Student: How does a binder cover exposed hydrophobic side chains when charged ones lie scattered among them? That is the problem at this site on an S1 RNA-binding domain-containing protein from Actinomycetes.

The target is: MTYPPLSQTLKDFLATLRRGEERSGVVTSIERFGVFVDLDGAPEPSVGFIPPPEVSWKWISSCDEVVTAGQRVTAAVLGVDTQMRGQAVLSLIALQPNPWLAWVDRIGSVLRGPVTKQVPFGIFVSVDDGMDGLIHNSELAQLGIEHNIQVGDELTVQIAEVEPAMRRIRLSLPARGTA

The starting 94-residue minibinder is: MSYIYSEEELQKIIDELKETYPDFSESERKMIDFGIEQYSKLNNPKKSKKEKKEIIDRLMKFLEDLPPNDWQDQALWKFLWVVKFKLLDSLDEE

Computed backbone of the complex, before any changes:
């Protein structure tokens, strides 16, 4: 599809936005691919757009778990599109503390959680609501248990590494040796 | 003209994608390859505005189809979004 020409007034508004600025507005619609926002001071409706990874730090299945139409929000500007869609791209989470930071202090801790997903390089285990960690296949192979693990199994795991910016928790198995 | 991440943050994302590359689906691996190619060629003076817009449109369509909040897909999503923004910025300079 072609993009309609953008008004000069909209281009001028978008040009006033700087990365990292806080802007406020009202959620107008919630789609599978993101959230539209009427930005305060914008010359047109729904100029703001929040992509799903910027709606919530934690995993969600739908953006309407976090926001509702008509809700007033404050978000940071990530960037603008003055050439095609005429949008300001926004982040809710840029203004929130990163919950992975708290897990750095928990390296070495042991917890139980269910296997949530199997992938070719390992398994994901839930460590908290909306937060998974990864046990890599190399860890599983050392202990000889990788063939018996199913989605939904409860595992005892240890926090091995945390990379908060990448929303990454690496898990290990606390048991020694293999059978 | 705005960028989502610093060059250092972007390099960490690229390194993560390369480390985990075999673990992506075939369609995701193709988009990683495409994105890395477009990133390496951002300053190519031979690309027309039309070509850049076609690339941006391809990136946007793929991004709209990705499930949100898969932690592997978040790195891929972030990378492709940055490539998109850098291409958009280059249109403003022309």
């Amino acid at each position: 599809m072609t993009y309609p020409p953008l008004s000069q007034t909209l281009k001028d508004f978008l040009a006033t936005l700087r990365r990292g600025e806080e802007r406020s507005g009202v959620v107008t619609s919630i789609e599978r691919f993101g959230v539209f926002v009427d930005l305060d001071g914008a010359p047109e409706p729904s100029v703001g757009f929040i992509p799903p990874p910027e709606v919530s730090w934690k995993w969600i299945s739908s953006c309407d778990e976090v926001v509702t139409a008509g809700q007033r929000v404050t978000a940071a500007v990530l960037g603008v599109d003055t050439q095609m869609r005429g949008q300001a791209v926004l982040s809710l989470i840029a203004l929130q503390p990163n919950p992975w930071l708290a897990w750095v202090d928990r390296i070495g801790s042991v917890l139980r959680g269910p296997v949530t997903k199997q992938v070719p390089f390992g398994i994901f285990v839930s460590v908290d609501d909306g937060m998974d960690g990864l046990i890599h296949n190399s860890e599983l192979a050392q202990l000889g248990i990788e063939h018996n693990i199913q989605v939904g199994d409860e595992l005892t795991v240890q926090i091995a590494e945390v990379e908060p910016a990448m929303r990454r928790i690496r898990l290990s198995l606390p048991a020694r040796g293999t059978a | 003209m705005s960028y989502i991440y610093s060059e250092e943050e972007l390099q960490k994302i690229i390194d993560e994608l390369k480390e985990t590359y075999p673990d992506f689906s075939e369609s995701e691996r193709k988009m990683i390859d495409f994105g890395i190619e477009q990133y390496s060629k951002l300053n190519n003076p031979k690309k027309s505005k039309k070509e850049k817009k076609e690339i941006i449109d391809r990136l946007m369509k793929f991004l709209e189809d990705l499930p949100p909040n898969d932690w592997q897909d978040q790195a891929l999503w972030k990378f492709l979004w940055v490539v998109k923004f850098k291409l958009l910025d280059s249109l403003d300079e022309e």

Tutor: Every structure and binding outcome here is computed, not measured. Edits are always to the binder.

Student: Take serine 2 to valine, serine 6 to alanine and leucine 88 to valine. Only the leucine has a steady partner, target Asp81. Would you keep this mutant or drop it?

Tutor: Drop it; predicted binding suffers. Binder Val88 still meets Asp81, and Val2 grazes target Arg19. Valine's poor fit in helices may matter, but no edit is isolated.

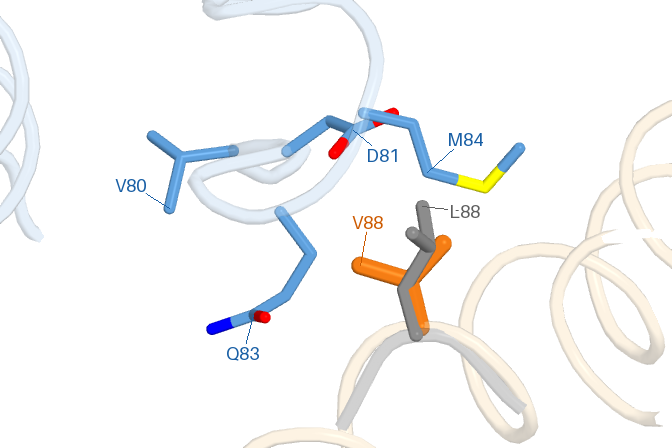
Leucine 88 to valine near target Asp81 and Met84, with the old side chain gray, the new orange and target residues blue. Dashes in these pictures mark polar contacts in a single prediction; the discussion ignores those that don't recur across predictions.

Student: Binder Glu64 lies against target Phe33 and forms a salt bridge with Arg85. Does glutamate 64 to lysine, with leucine 88 to methionine, make the binder stickier?

Tutor: No, less sticky in the prediction. The lysine keeps Phe33 and the methionine keeps Asp81, but a positive charge now faces Arg85. Repulsion replacing attraction is a likely cause.

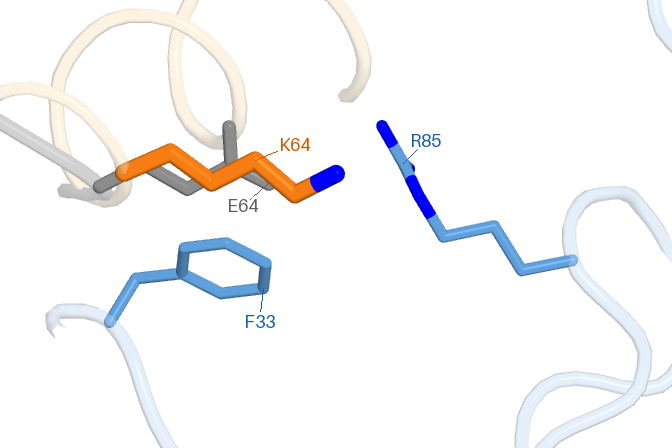
Glutamate 64 to lysine beside target Phe33 and Arg85.

Student: Consider aspartate 57 to lysine, leucine 66 to glutamine and aspartate 92 to tyrosine. The first aspartate hydrogen-bonds to target Tyr3, the second to Thr82 and Gln83, and the leucine brushes Arg32. Worth it?

Tutor: Probably not; binding is predicted to fall. The lysine bonds to target Met1's backbone, and the glutamine has no steady partner. Both aspartates' hydrogen bonds give way to packing, possibly a poor trade.

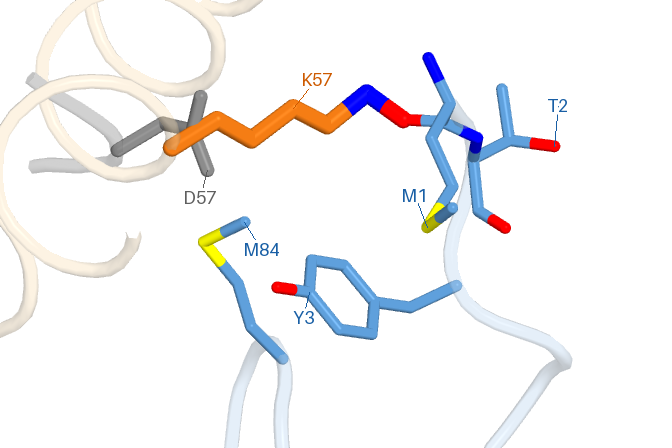
Aspartate 57 to lysine among target Met1, Tyr3 and Met84.

Student: Binder Ile4 skims target Arg19 and Leu78. If isoleucine 4 to leucine were the only difference, would binding remain the same?

Tutor: Yes, it is expected to stay about level. The leucine makes no lasting contact, but there seems little to lose. The starting design remains the best design so far.

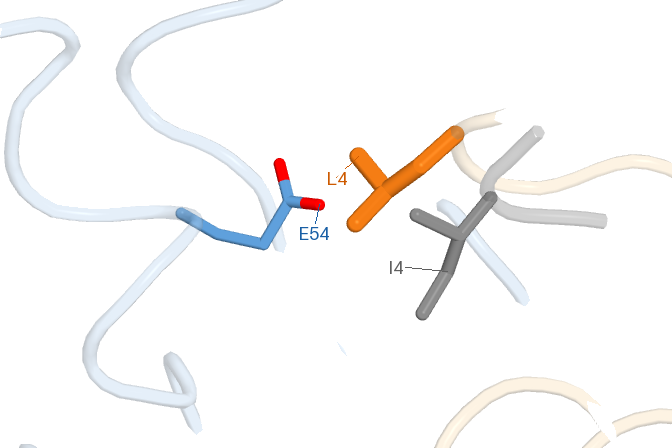
Isoleucine 4 to leucine near target Glu54, with the old binder overlaid on the new pose.

Student: Binder Phe85 rests on target Gly79 and Val89. Does phenylalanine 85 to methionine improve recognition?

Tutor: No; predicted recognition is essentially unaffected, so phenylalanine stays. Methionine only just reaches Val89, which suggests the ring is dispensable.

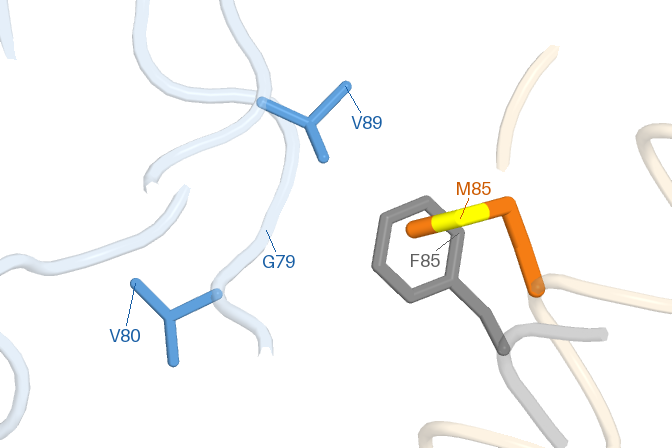
Phenylalanine 85 to methionine by target Gly79, Val80 and Val89.

Student: Next come leucine 66 to phenylalanine, at the edge of target Arg32, and tryptophan 81 to phenylalanine, where the tryptophan covers target Phe49, Pro51 and Val89. Keep or drop?

Tutor: Keep both; modelled binding improves, giving a new best design so far. Binder Phe66 has no stable contact, while Phe81 retains Pro51 and Val89, and binder Trp77 gains target Pro52. A smaller ring may let helix 4 settle better, though either edit could be responsible.

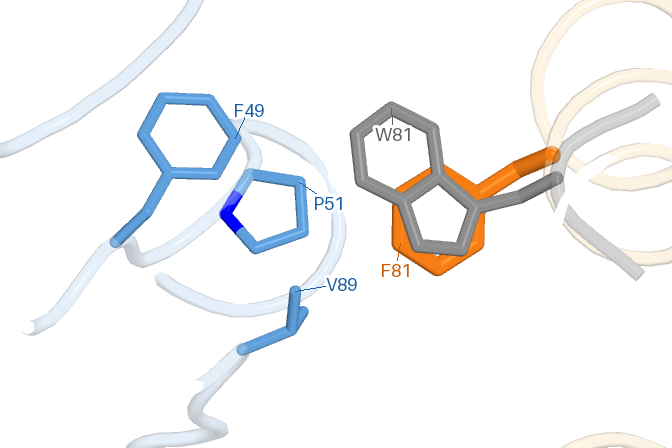
Tryptophan 81 to phenylalanine with target Phe49, Pro51 and Val89.

Student: Do methionine 1 to leucine, isoleucine 13 to phenylalanine and lysine 53 to valine make that design stickier? The methionine is free, the isoleucine touches target Met166, and the lysine Met84.

Tutor: No, it is predicted to be far less sticky, so they are dropped. This mutant cannot be placed reliably on the target, leaving no contacts to explain why.

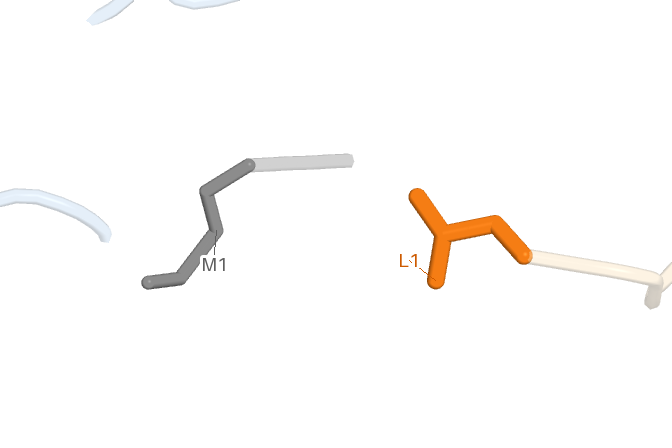
Methionine 1 to leucine, overlaid on the earlier pose, with no target residue near enough to draw.

Student: What about isoleucine 13 to serine and lysine 53 to isoleucine, plus aspartate 57 to glutamate at the hydrogen bond to target Tyr3? Worth it?

Tutor: Not for binding; little change is expected, and none is kept. The serine grazes target Met166, while the isoleucine and glutamate lean on Met84. Apparently none of the three original side chains is essential.

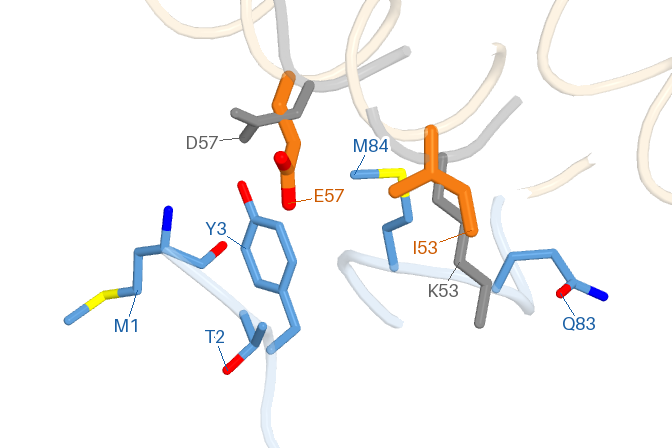
Aspartate 57 to glutamate and lysine 53 to isoleucine near target Tyr3, Gln83 and Met84.

Student: The binder's own Tyr3 sits on target Leu78. With only tyrosine 3 to valine and aspartate 57 to glutamate, would binding remain the same?

Tutor: Yes, roughly, by prediction, so neither is adopted. The valine makes a backbone hydrogen bond with target Arg19, and the glutamate contacts target Tyr3 and Met84, perhaps offsetting the aspartate's lost bond.

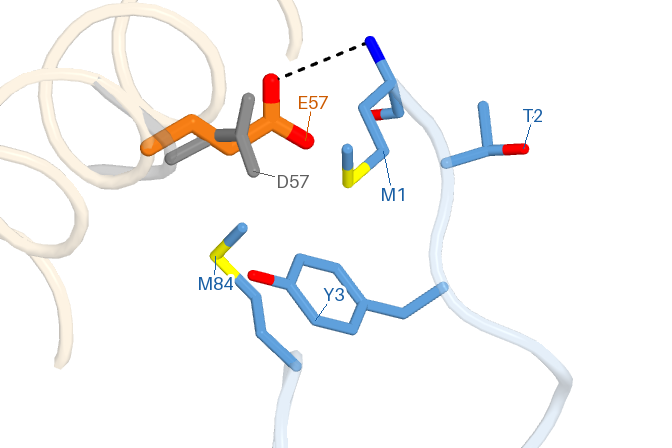
Aspartate 57 to glutamate beside target Met1, Tyr3 and Met84.

Student: Does methionine 1 to serine, at the binder's unengaged tip, improve recognition?

Tutor: No; computed recognition hardly moves, and methionine stays. The serine's glancing contact with target Arg19 is probably too faint to matter.

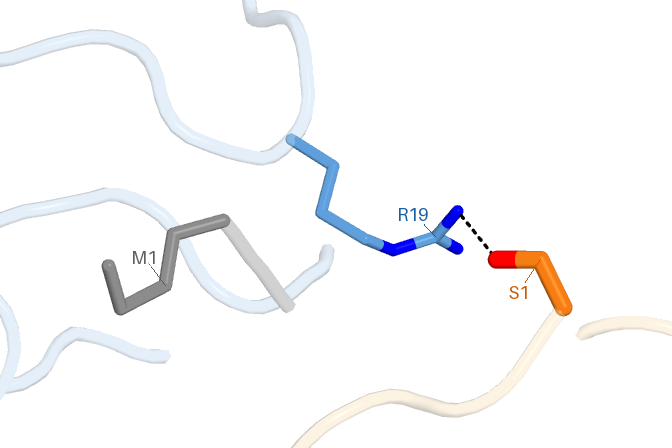
Methionine 1 to serine near target Arg19, with the old binder overlaid on the new pose.

Student: Binder Met60 nestles among target Tyr3, Met84 and Arg85, and binder Leu88 meets Asp81. Keep or drop methionine 60 to arginine with leucine 88 to proline?

Tutor: Drop them; predicted binding suffers badly, and no trustworthy arrangement emerges. Arginine would bring positive charge near Arg85, and proline could disrupt helix 4. Either might suffice.

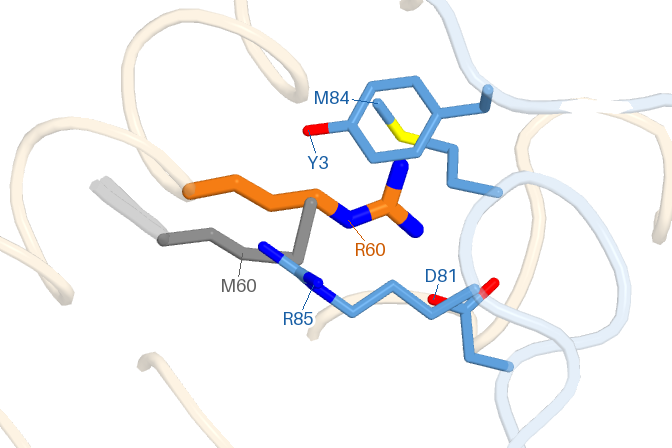
Methionine 60 to arginine, overlaid on the earlier pose, among target Tyr3, Met84 and Arg85.

Student: Do lysine 49 to leucine, aspartate 70 to serine and glutamine 72 to histidine make it stickier? The old residues respectively brush target Gln83, pair with Lys117 and touch Phe121.

Tutor: No, about equally sticky as modelled, so none carries forward. The leucine loses touch, the serine meets target Phe124, and the histidine keeps Phe121. That salt bridge seems replaceable.

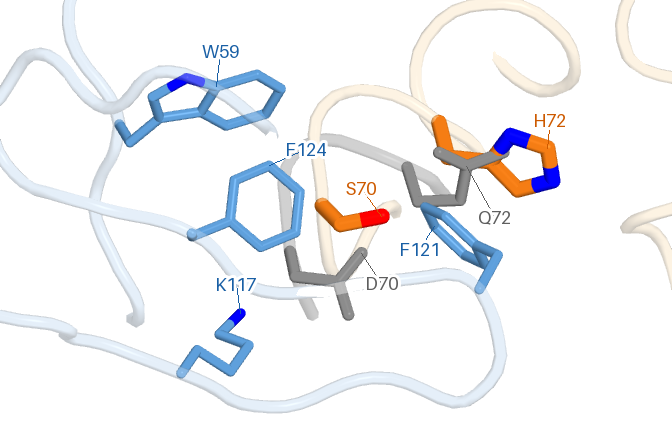
Aspartate 70 to serine and glutamine 72 to histidine near target Lys117, Phe121 and Phe124.

Student: Are isoleucine 56 to alanine and glutamate 64 to serine worth it? The isoleucine contacts target Met84, and the glutamate still holds Phe33 and Arg85.

Tutor: Probably not; weaker binding is predicted. Both shorter side chains scarcely reach those partners. Losing the Arg85 salt bridge again accompanies a decline, although thinner packing may contribute.

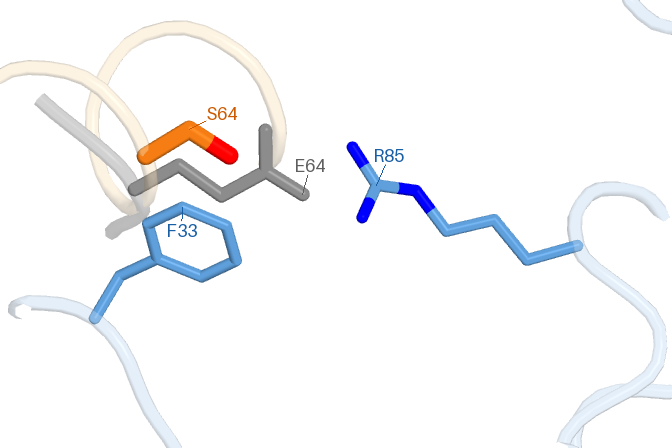
Glutamate 64 to serine beside target Phe33 and Arg85.

Student: Binder Asn69 lightly touches target Trp59. If asparagine 69 to glutamate were the only difference, would binding remain the same?

Tutor: No, it is predicted to increase, making this the best design so far. The glutamate still only skims Trp59, so its own contacts don't explain the gain. Elsewhere, binder Trp71 reaches target Trp100 and binder Ile4 meets target Leu78, perhaps reflecting a shift in fit.

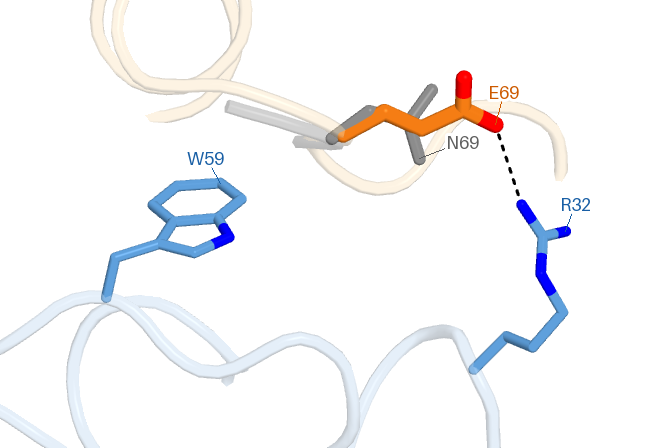
Asparagine 69 to glutamate with target Arg32 and Trp59.

Student: Now take glutamine 74 to leucine, phenylalanine 85 to methionine and aspartate 92 to glutamate. The glutamine touches target Pro53, the phenylalanine Val80 and Val89, and the aspartate bonds to Thr82 and Gln83. Is recognition better?

Tutor: Yes, predicted recognition improves, and all three are kept. The leucine lies against target Pro53 and Arg167, and the methionine against Gly79 and Val89. The glutamate hydrogen-bonds to Thr82's side chain and backbone, despite the nearby negative Asp81. Methionine alone is neutral in the earlier mutant, so leucine's nonpolar surface or glutamate's reach may matter more.

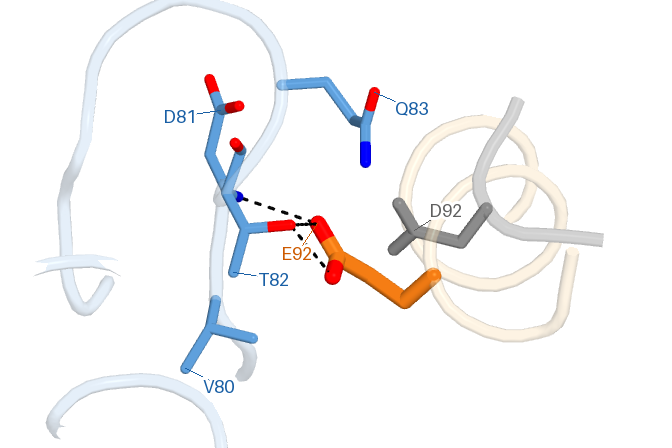
Aspartate 92 to glutamate beside target Val80, Asp81, Thr82 and Gln83.

Student: Binder Met1 now rests on target Arg19, and binder Asp65 makes a backbone hydrogen bond with target Arg32. Keep or drop methionine 1 to serine with aspartate 65 to glutamate?

Tutor: Drop them; computed binding suffers greatly, with no dependable complex to inspect. The serine's earlier neutrality casts suspicion on the glutamate, but the methionine now has a contact to lose, so the cause stays open.

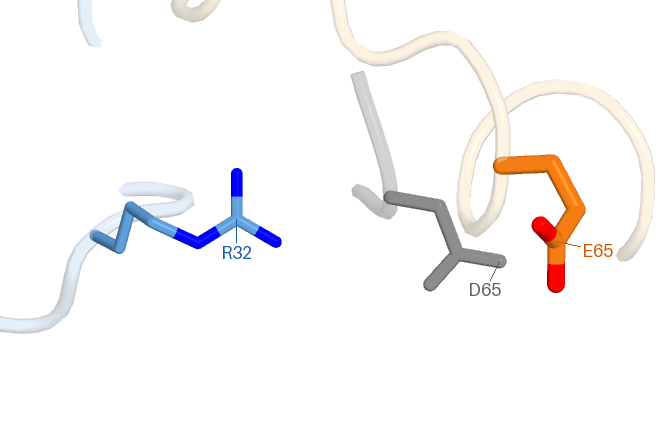
Aspartate 65 to glutamate near target Arg32, overlaid on the earlier pose.

Student: Binder Tyr3 now spans target Gly20, Leu78 and Ala94. Does tyrosine 3 to valine alone make it stickier?

Tutor: No, about equally sticky by prediction, so tyrosine stays. Valine retains only Leu78, suggesting the ring's wider coverage adds little.

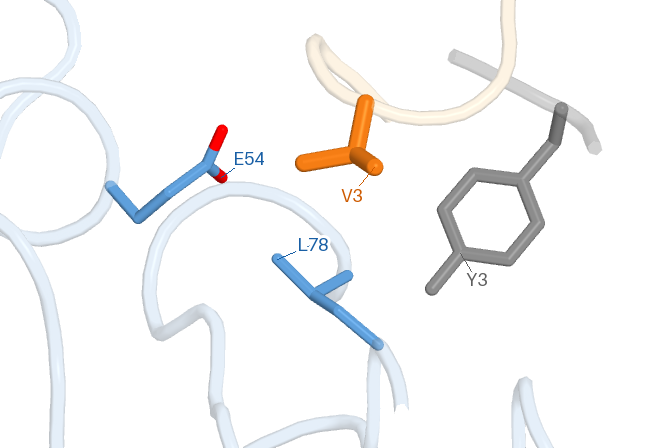
Tyrosine 3 to valine near target Glu54 and Leu78, with the old binder overlaid on the new pose.

Student: Which design is best overall?

Tutor: The one carrying Phe66, Glu69, Leu74, Phe81, Met85 and Glu92. It is predicted to bind far better than the start, with a confidently modelled interface.

Its sequence is: MSYIYSEEELQKIIDELKETYPDFSESERKMIDFGIEQYSKLNNPKKSKKEKKEIIDRLMKFLEDFPPEDWQDLALWKFLFVVKMKLLDSLEEE

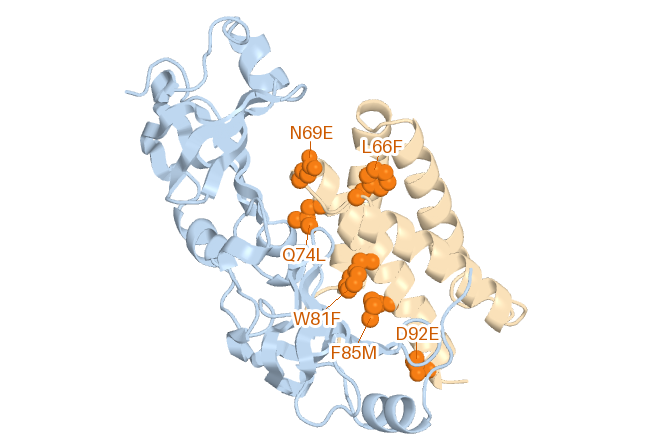
The whole final complex, target pale blue and binder pale orange, with side chains changed from the start as orange spheres.

Student: So what does this target want from a binder?

Tutor: The predictions favor a hydrophobic face on helix 4, with binder Leu74, Trp77, Phe81 and Met85 covering target Pro51, Pro53, Leu78, Gly79 and Val89. Maximum bulk seems unnecessary at 81 and 85. On helix 3, binder Ile56 and Met60 supply nonpolar packing around target Met84 and Tyr3.

Around these, they favor glutamates: at 64 to pair with target Arg85, at 92 to bond with target Thr82, and at 69, the only gain traced to a single edit. The binder's first few residues tolerate several substitutions.

They argue against positive charge at binder positions 57, 60 and 64, trimming 56 and 64, replacing Leu88, especially with proline, and lengthening Asp65. The combination of Leu1, Phe13 and Val53 also fares badly. Each warning comes from mutants with several edits, so individual blame remains an inference.